Mutating a nanobody against a capsid decoration protein

The target was a Getseptimavirus capsid decoration protein, or possibly one domain of it: MAIATTVYEDAHLIDLADYLASKGNRIALFYGDTRVGTVYADTTWGTSAAVTEGGVRLGRKPGSTVTINVGASVVPNGTVIDRYGVYNGTTLLRKVGLNIAAVVNDGSIAFSVDVTPVIKVGPKA

The starting binder was a 122-residue nanobody: QVQLVETGGGLVQAGGSLRLSCAASGNIYRIIVMGWYRQAPGKQRELVAAIFDDGETDYADSVQGRFTISRDNAKNAVYLQMNSLTPEDTAVYFCNAGVRTGPGRYSSDNYWGQGTQVTVSS

Predicted starting complex, target first:
């Protein structure tokens, strides 16, 4: 028997997504809990909406795609960049999984990673 | 596929200059980064200089201030101006390009040139 879940109204979900966006827009790369150097790019947050994902109503706010340039030898060979971090200045706010990890086969070569960040907020089932 | 052609290597006396060129051709959707890497006999290949499509650069400490990388995005070409050369700069210089070969790629595939010899005599 399932317990009744928390339901947020759409306007409340939108306000929550807007609040999270207001706190920072700086995007950095991570492999596990290790930040990739000091590189970053600043996203522009777009329009919030309430959406249904997996049967759950969420607030969603996408950010503009950013390209983060990474110098040679900043990460080891075989590094799997699997998440991005959102910062306010030097303060890390959250780490978010990438939909597609960036595998760095040869870390001695300079490269870039494109990130399209997204805020998703709401109850979990 | 993608081909890189290097030109401009050769023999030069210490204190001299050389300019390397590299042009990319083939199945190219977008070139994200181009650069030069060098390998001396018995040593591992190392970065010399790289330039991203937004103009940002990455230089090895050993060449900072002496070498200048530049890029012509319309020609898919990268250039390396090497000034104040020393015998320690002697190596095979390889061009590398990080290339997206189609839409929907989030990471680049890397392509290498055949290498061009730079020899700096004392």
């Amino acid at each position: 028997m399932a317990i009744a879940t928390t339901v947020y109204e759409d306007a409340h979900l939108i306000d929550l997504a807007d609040y999270l966006a207001s706190k920072g827009n700086r995007i950095a790369l991570f492999y596990g809990d290790t930040r990739v150097g000091t590189v970053y790019a600043d996203t522009t947050w777009g329009t919030s909406a309430a959406v249904t994902e997996g049967g759950v109503r969420l607030g969603r706010k996408p950010g503009s795609t950013v390209t983060i340039n990474v110098g040679a030898s900043v990460v080891p060979n075989g590094t799997v960049i699997d998440r991005y971090g959102v910062y306010n200045g030097t303060t890390l706010l959250r780490k978010v999984g990438l939909n597609i990890a960036a595998v760095v086969n040869d870390g001695s070569i300079a490269f870039s990673v494109d990130v399209t960040p997204v805020i998703k907020v709401g109850p979990k089932a | 596929q993608v081909q890189l052609v290097e030109t401009g290597g050769g023999l030069v006396q210490a204190g001299g200059s050389l300019r390397l060129s590299c042009a990319a051709s083939g199945n190219i959707y977008r070139i994200i980064v181009m650069g030069w890497y060098r390998q001396a006999p018995g040593k591992q290949r190392e970065l010399v200089a790289a330039i991203f499509d937004d103009g940002e650069t990455d230089y090895a400490d050993s060449v900072q201030g002496r070498f200048t990388i530049s890029r012509d995005n319309a020609k898919n070409a990268v250039y390396l101006q090497m000034n104040s050369l020393t015998p320690e700069d002697t190596a095979v210089y390889f061009c590398n390009a990080g290339v997206r070969t189609g839409p929907g790629r989030y990471s680049s595939d890397n392509y290498w040139g055949q290498g061009t010899q730079v020899t700096v005599s004392s």

The site lay on target strands and loops around Asn69 to Ala72 and Ile109 to Asp114 (numbering is sequential along each chain). In the binder's CDR2 loop, Phe52 rested against target Asn69, Ala110 and Phe111, while Asp54 and Glu56 hydrogen-bonded to that asparagine. Framework residues Tyr37 and Trp112 covered target Ile109, and Arg100 in CDR3 formed a salt bridge with target Asp114.

All structures and mutation effects were computed by structure prediction, not measured. Each variant was built on the best sequence so far, the working design.

Phe52Val/Asn96Asp was predicted to bind far worse than the start, and could not be placed reliably on the target. Losing the aromatic ring may have left a gap, or the new charge may have sat poorly near target Ile109, which Asn96 had grazed.

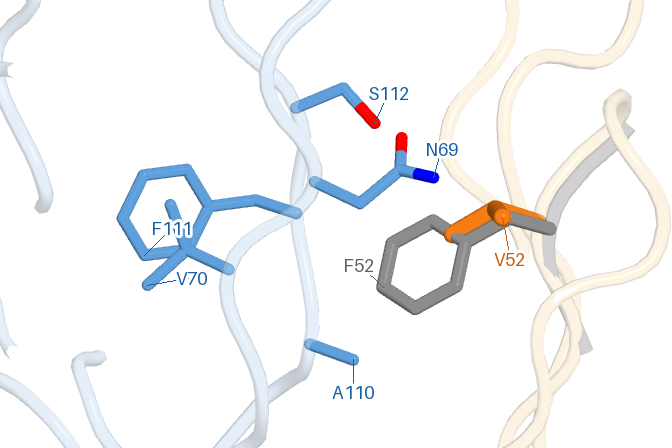
Phe52Val overlaid on the earlier pose, with the old side chain gray, the new one orange, and target residues including Asn69, Ala110 and Phe111 blue. Only one of the repeated predictions is pictured each time, with dashes for its possible hydrogen bonds; the text counts only contacts that most of the models share.

Asp58Glu/Tyr106Gly was predicted to bind better and became the working design. The longer acid in CDR2 kept its hydrogen bond to the backbone of target Ala72 and also reached Gly71. In CDR3, glycine gave up the tyrosine's contact with target Ile100. Either the added reach or a more flexible loop could have helped.

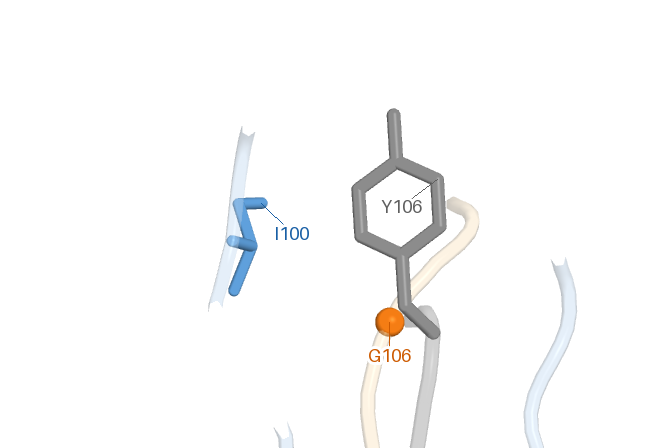
Tyr106Gly beside target Ile100.

Predicted binding was far worse for Phe52Gln/Glu56Gln/Arg105Asn/Asn110Val, which had no dependable pose. It altered both loops, removing the ring at 52 along with Arg105, which in the working design lay against target Thr65 and paired with Asp114.

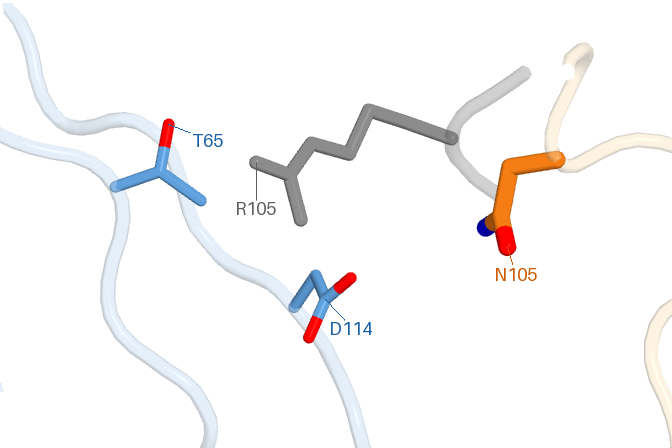
Arg105Asn overlaid on the earlier pose, with target Thr65 and Asp114.

Val33Ile/Phe52Gln/Glu56Phe/Arg105Gly was also predicted to bind far worse, its placement uncertain. The same ring and salt bridge were gone, and phenylalanine could not supply Glu56's hydrogen bond to target Asn69.

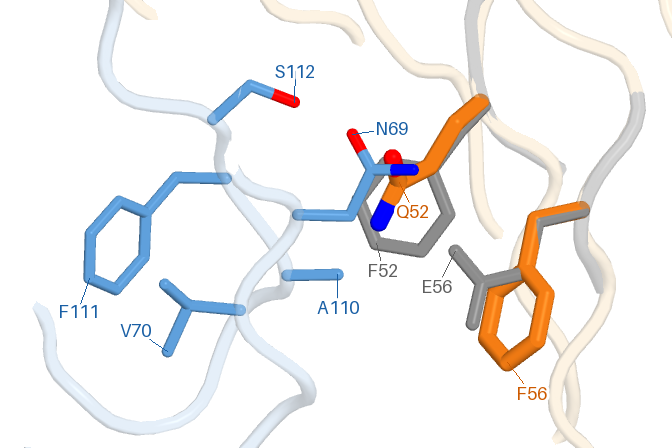
Phe52Gln and Glu56Phe on the earlier pose, near target Asn69, Ala110 and Phe111.

With Ile32Arg/Asp54Tyr/Glu58Tyr/Asn96Trp, the nanobody was predicted to bind far worse, and no trustworthy complex emerged. Tyrosines replaced the acids that had bonded to target Asn69 and Ala72. Every new side chain was larger, so crowding was a plausible cause.

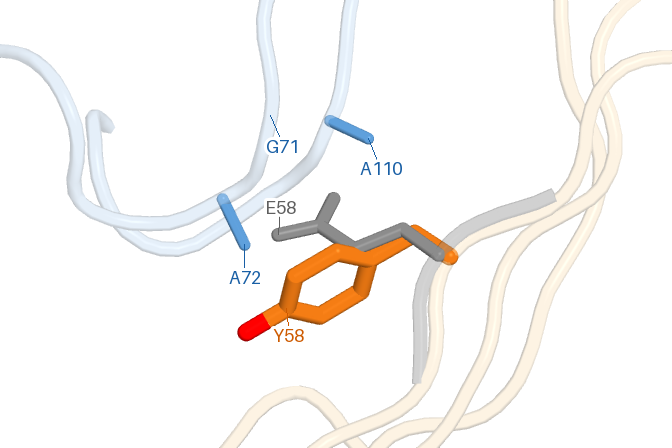
Glu58Tyr on the earlier pose, with target Gly71, Ala72 and Ala110.

Phe52Tyr/Asp54Asn was predicted to bind worse. Tyrosine gained a hydrogen bond to the backbone of target Val70 but lost contact with Phe111, while binder Asn54 still bonded to target Asn69. A hydroxyl must shed water to enter an interface, and the new bond may not have repaid that cost.

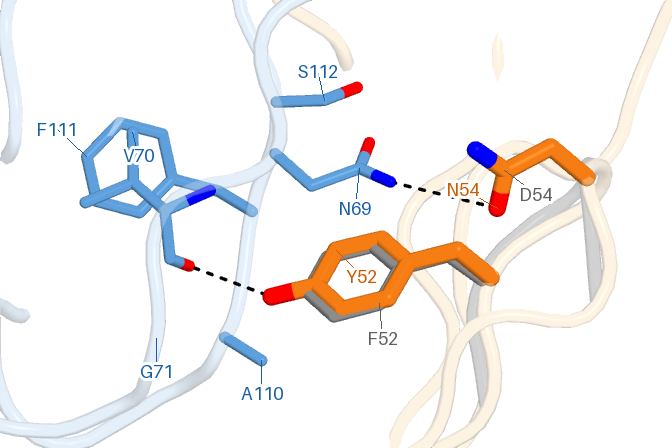
Phe52Tyr and Asp54Asn among target Asn69, Val70, Ala110 and Phe111.

Phe52Tyr/Asn96Gln/Arg100Val/Arg105Thr likewise gave worse predicted binding. Here the tyrosine bonded to target Val70 without giving up Phe111, and Gln96 stayed against target Ile109. Both arginines' salt bridges to target Asp114 vanished, however, and a new one from binder Arg30 may have been too little compensation.

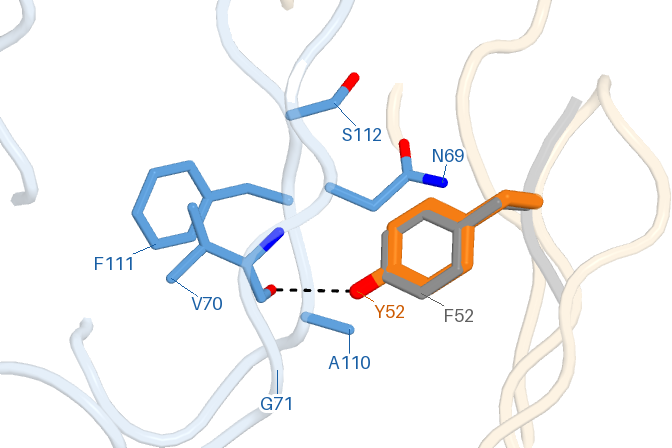
Phe52Tyr with target Asn69, Val70, Ala110 and Phe111.

Phe52Tyr/Glu58Ala was predicted to bind far worse, and the nanobody shifted on the target. Alanine held neither of the glutamate's partners, target Gly71 and Ala72. Since the other Tyr52 variants had suffered less, shortening residue 58 probably added to the damage.

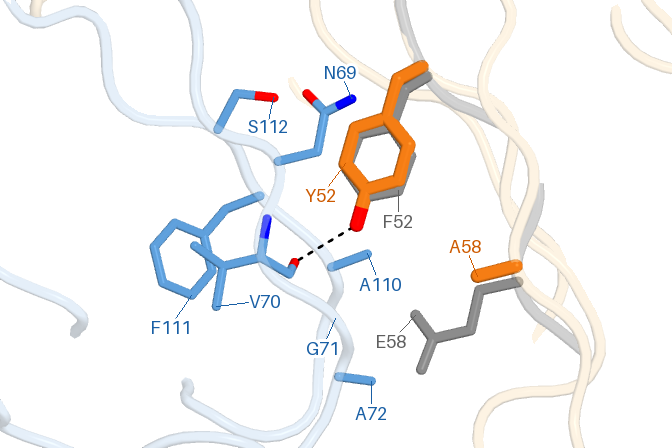
Phe52Tyr and Glu58Ala facing target Asn69 to Ala72 and Ala110 to Ser112.

For Asp54Ser/Glu56Gln/Asn96Ile/Arg100Lys, the prediction was far worse binding, with no reliable pose. Serine and glutamine could in principle still bond to target Asn69, isoleucine could cover Ile109, and lysine could pair with Asp114, so the old contacts offered no clear explanation.

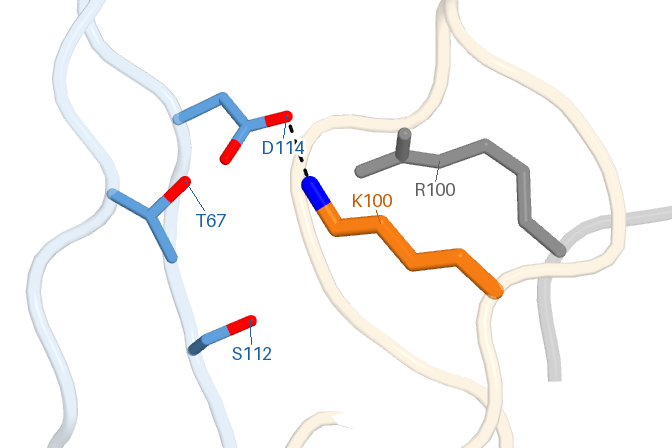
Arg100Lys near target Thr67, Ser112 and Asp114.

Ala50His/Glu58Gln was predicted to bind far worse and found no convincing position. Ala50 in CDR2 had only brushed target Ala110. Histidine may have fitted poorly there, or the neutral amide at 58 may have held the backbone of target Ala72 less well.

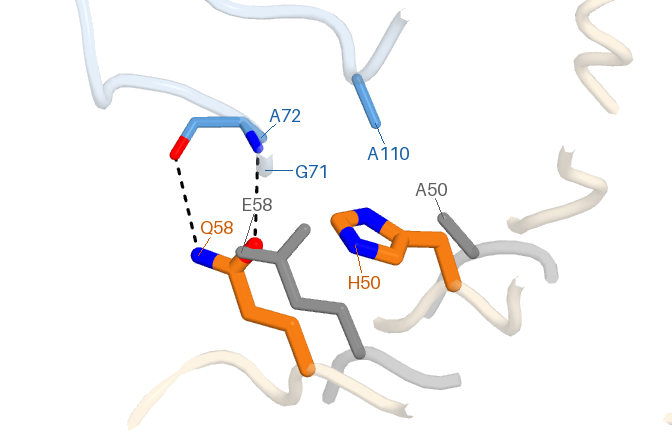
Glu58Gln and Ala50His beside target Gly71, Ala72 and Ala110.

Glu56Leu/Asn96Phe also came out far worse in predicted binding, with its pose unresolved. Leucine could not hydrogen-bond to target Asn69, and phenylalanine may have been too bulky for the asparagine's place against target Ile109.

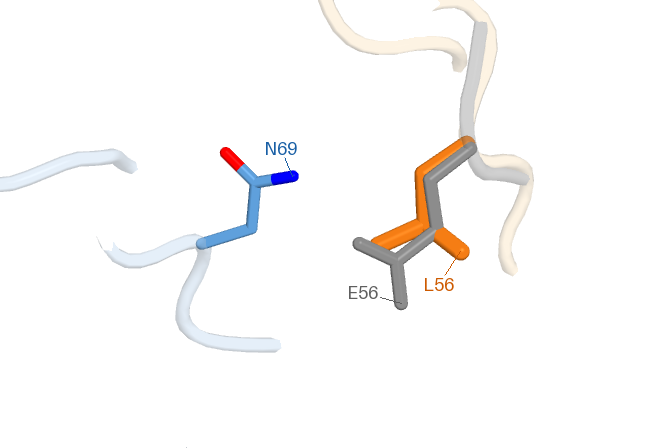
Glu56Leu overlaid on the earlier pose, next to target Asn69.

Asp53Ser/Arg105Asp was predicted to bind better, and both mutations were kept. Ser53 only grazed target Thr67. Asp105 gave up the arginine's salt bridge but lay along target Asp114, Val115 and Thr116, hydrogen-bonding to Asn99 and to Thr116's side chain and backbone. Binder Gly106 gained a backbone-to-backbone bond with target Asp114, binder Arg30 formed a salt bridge to the same residue, and Phe52 traded target Phe111 for Val70. The shorter side chain at 105 may have let CDR3 settle against the target strand.

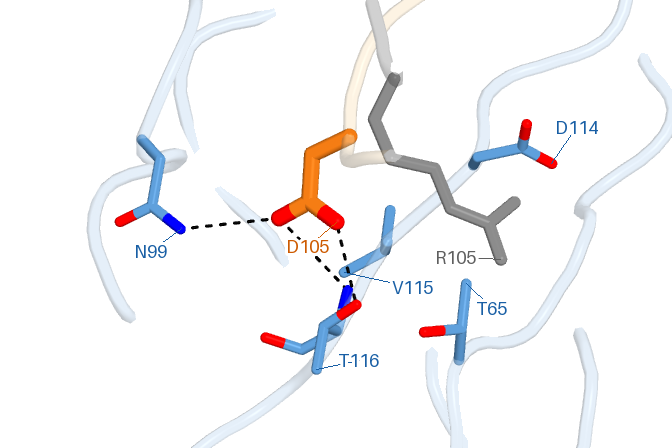
Arg105Asp with target Thr65, Asn99 and Asp114 to Thr116.

Ile32Asn/Asp54Asn/Ser107Lys/Asn110Ile was predicted to bind better still and became the working design. Asn32 in CDR1 stayed against target Ser112 and added a hydrogen bond to Asp114. Where serine had made only glancing contacts, Lys107 lay across target Ala102, Val103, Val104 and Phe111, a nonpolar patch that plausibly suited its long carbon chain. Binder Asn54 and Ile110 kept their predecessors' partners, and Ser108 gained a bond to the backbone of target Ser112. No single mutation could be credited.

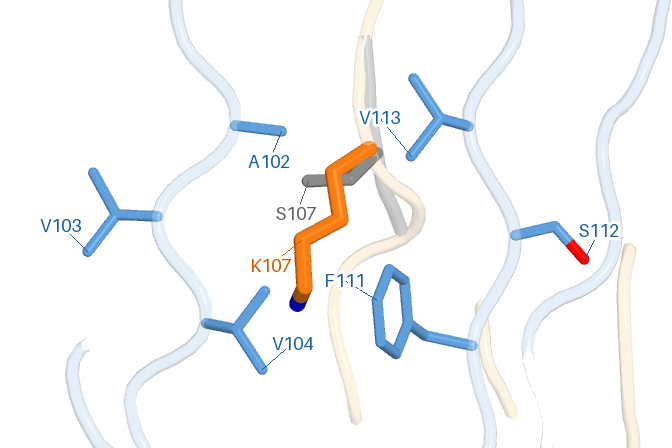
Ser107Lys beside target Ala102, Val103, Val104 and Phe111.

Ala50Phe/Lys107Ile/Ser108Met/Ile110Trp was predicted to bind worse. The larger residues added packing, with Phe50 reaching target Gly71 and Trp110 spreading over target Val104, Ile109 and Phe111. But binder Asn32 and Asn54 lost their bonds to target Asp114 and Asn69, and Leu47 left target Ala72. The added bulk may have nudged these contacts apart.

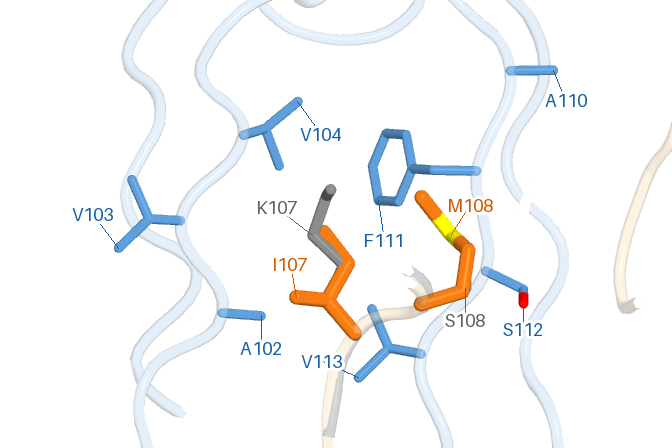
Lys107Ile and Ser108Met near target Ala102 to Val104 and Ala110 to Val113.

Predicted binding also worsened with Asn32Trp/Asp105Ile. Tryptophan touched target Thr67, Ser112 and Asp114 but lacked the asparagine's hydrogen bond, and isoleucine lost target Val115 and Thr116. Binder Ser108's bonds to target Ser112 went too, suggesting that CDR3 had loosened from the strand.

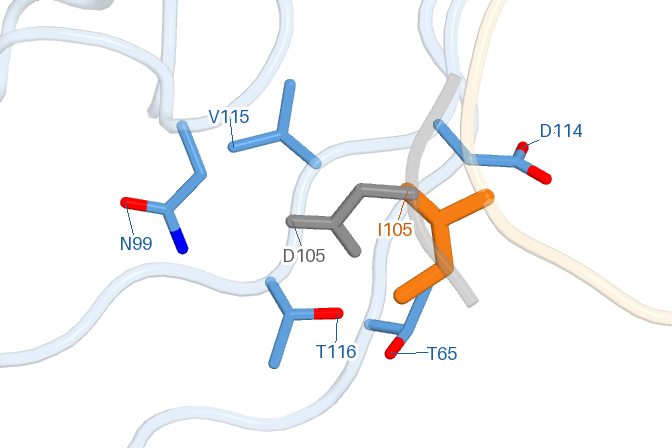
Asp105Ile with target Asn99 and Asp114 to Thr116.

Tyr29Asp/Arg30Gly/Glu58Leu/Lys107Ser was predicted to bind far worse. Residue 29 had no stable partner before or after, but the other mutations stripped contacts from every CDR. Gly30 lost the hydrogen bond to target Thr67, Leu58 lost the one to target Ala72, and Ser107 left the nonpolar patch, merely skimming target Ala101.

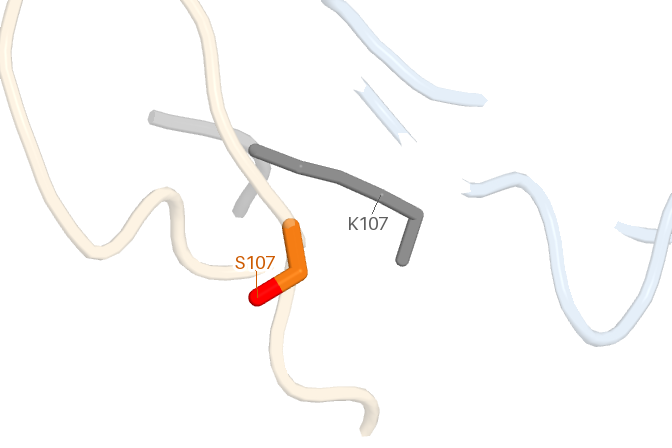
Lys107Ser, with the old binder overlaid on the new pose and no target residue near enough to draw.

Arg30Pro/Val33Thr/Arg100His/Asp105Glu was predicted to bind far worse as well. Proline lost target Thr67, Thr33 moved from target Ala110 to Phe111, and histidine reduced the salt bridge with target Asp114 to a hydrogen bond. Glu105 kept its charge yet lost the bonds to target Thr116, which suggested that length mattered there. Binder Ser108's backbone pairing with target Ser112 also broke.

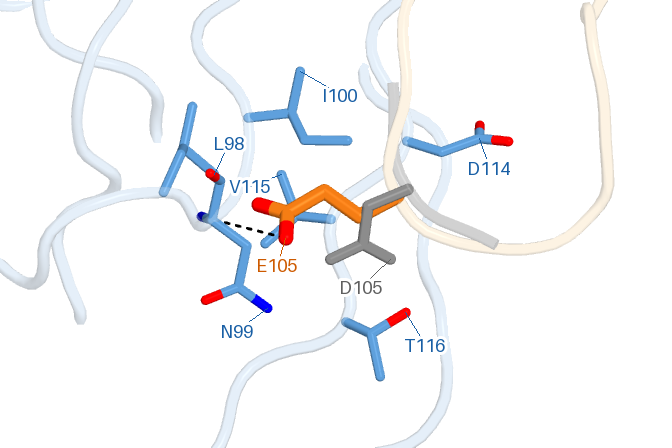
Asp105Glu among target Leu98 to Ile100 and Asp114 to Thr116.

The best design carried Ile32Asn/Asp53Ser/Asp54Asn/Asp58Glu/Arg105Asp/Tyr106Gly/Ser107Lys/Asn110Ile. It was predicted to bind far better than the start, with a confidently modelled interface.

Its sequence was: QVQLVETGGGLVQAGGSLRLSCAASGNIYRINVMGWYRQAPGKQRELVAAIFSNGETEYADSVQGRFTISRDNAKNAVYLQMNSLTPEDTAVYFCNAGVRTGPGDGKSDIYWGQGTQVTVSS

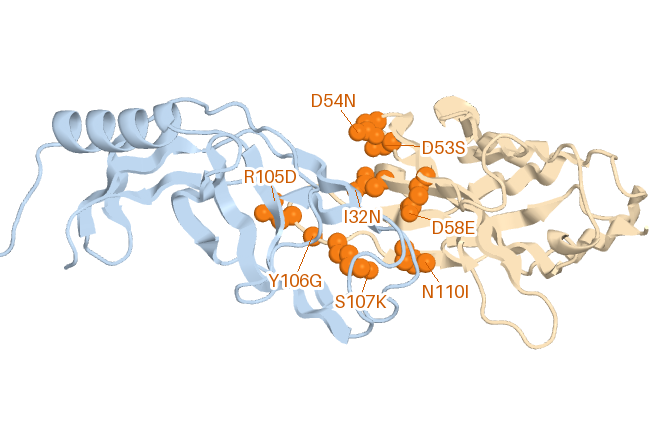
The whole final complex, with the target pale blue, the binder pale orange, and side chains that differ from the start as orange spheres.

Because mutations always came in groups, the lessons for single positions are inferences. In CDR2, the predictions favored phenylalanine at 52, hydrogen-bonding side chains at 54 and 56 for target Asn69, and glutamate at 58 to reach target Gly71 and Ala72. Binder Tyr37, Ile110 and Trp112 supplied nonpolar cover for target Ile109.

They also favored a CDR3 lying close along target Ser112 to Thr116, with a short acid at 105, small residues at 106 and 108 pairing backbone to backbone, and a long side chain at 107 over the nonpolar patch. Target Asp114 was best served by a positive charge at binder position 100 and a hydrogen-bond donor at 32. The changes to avoid, by these predictions, were replacing binder Phe52 or Asn96, removing the acid at 56 or 58, enlarging Ala50, and trading well-placed hydrogen bonds for hydrophobic bulk.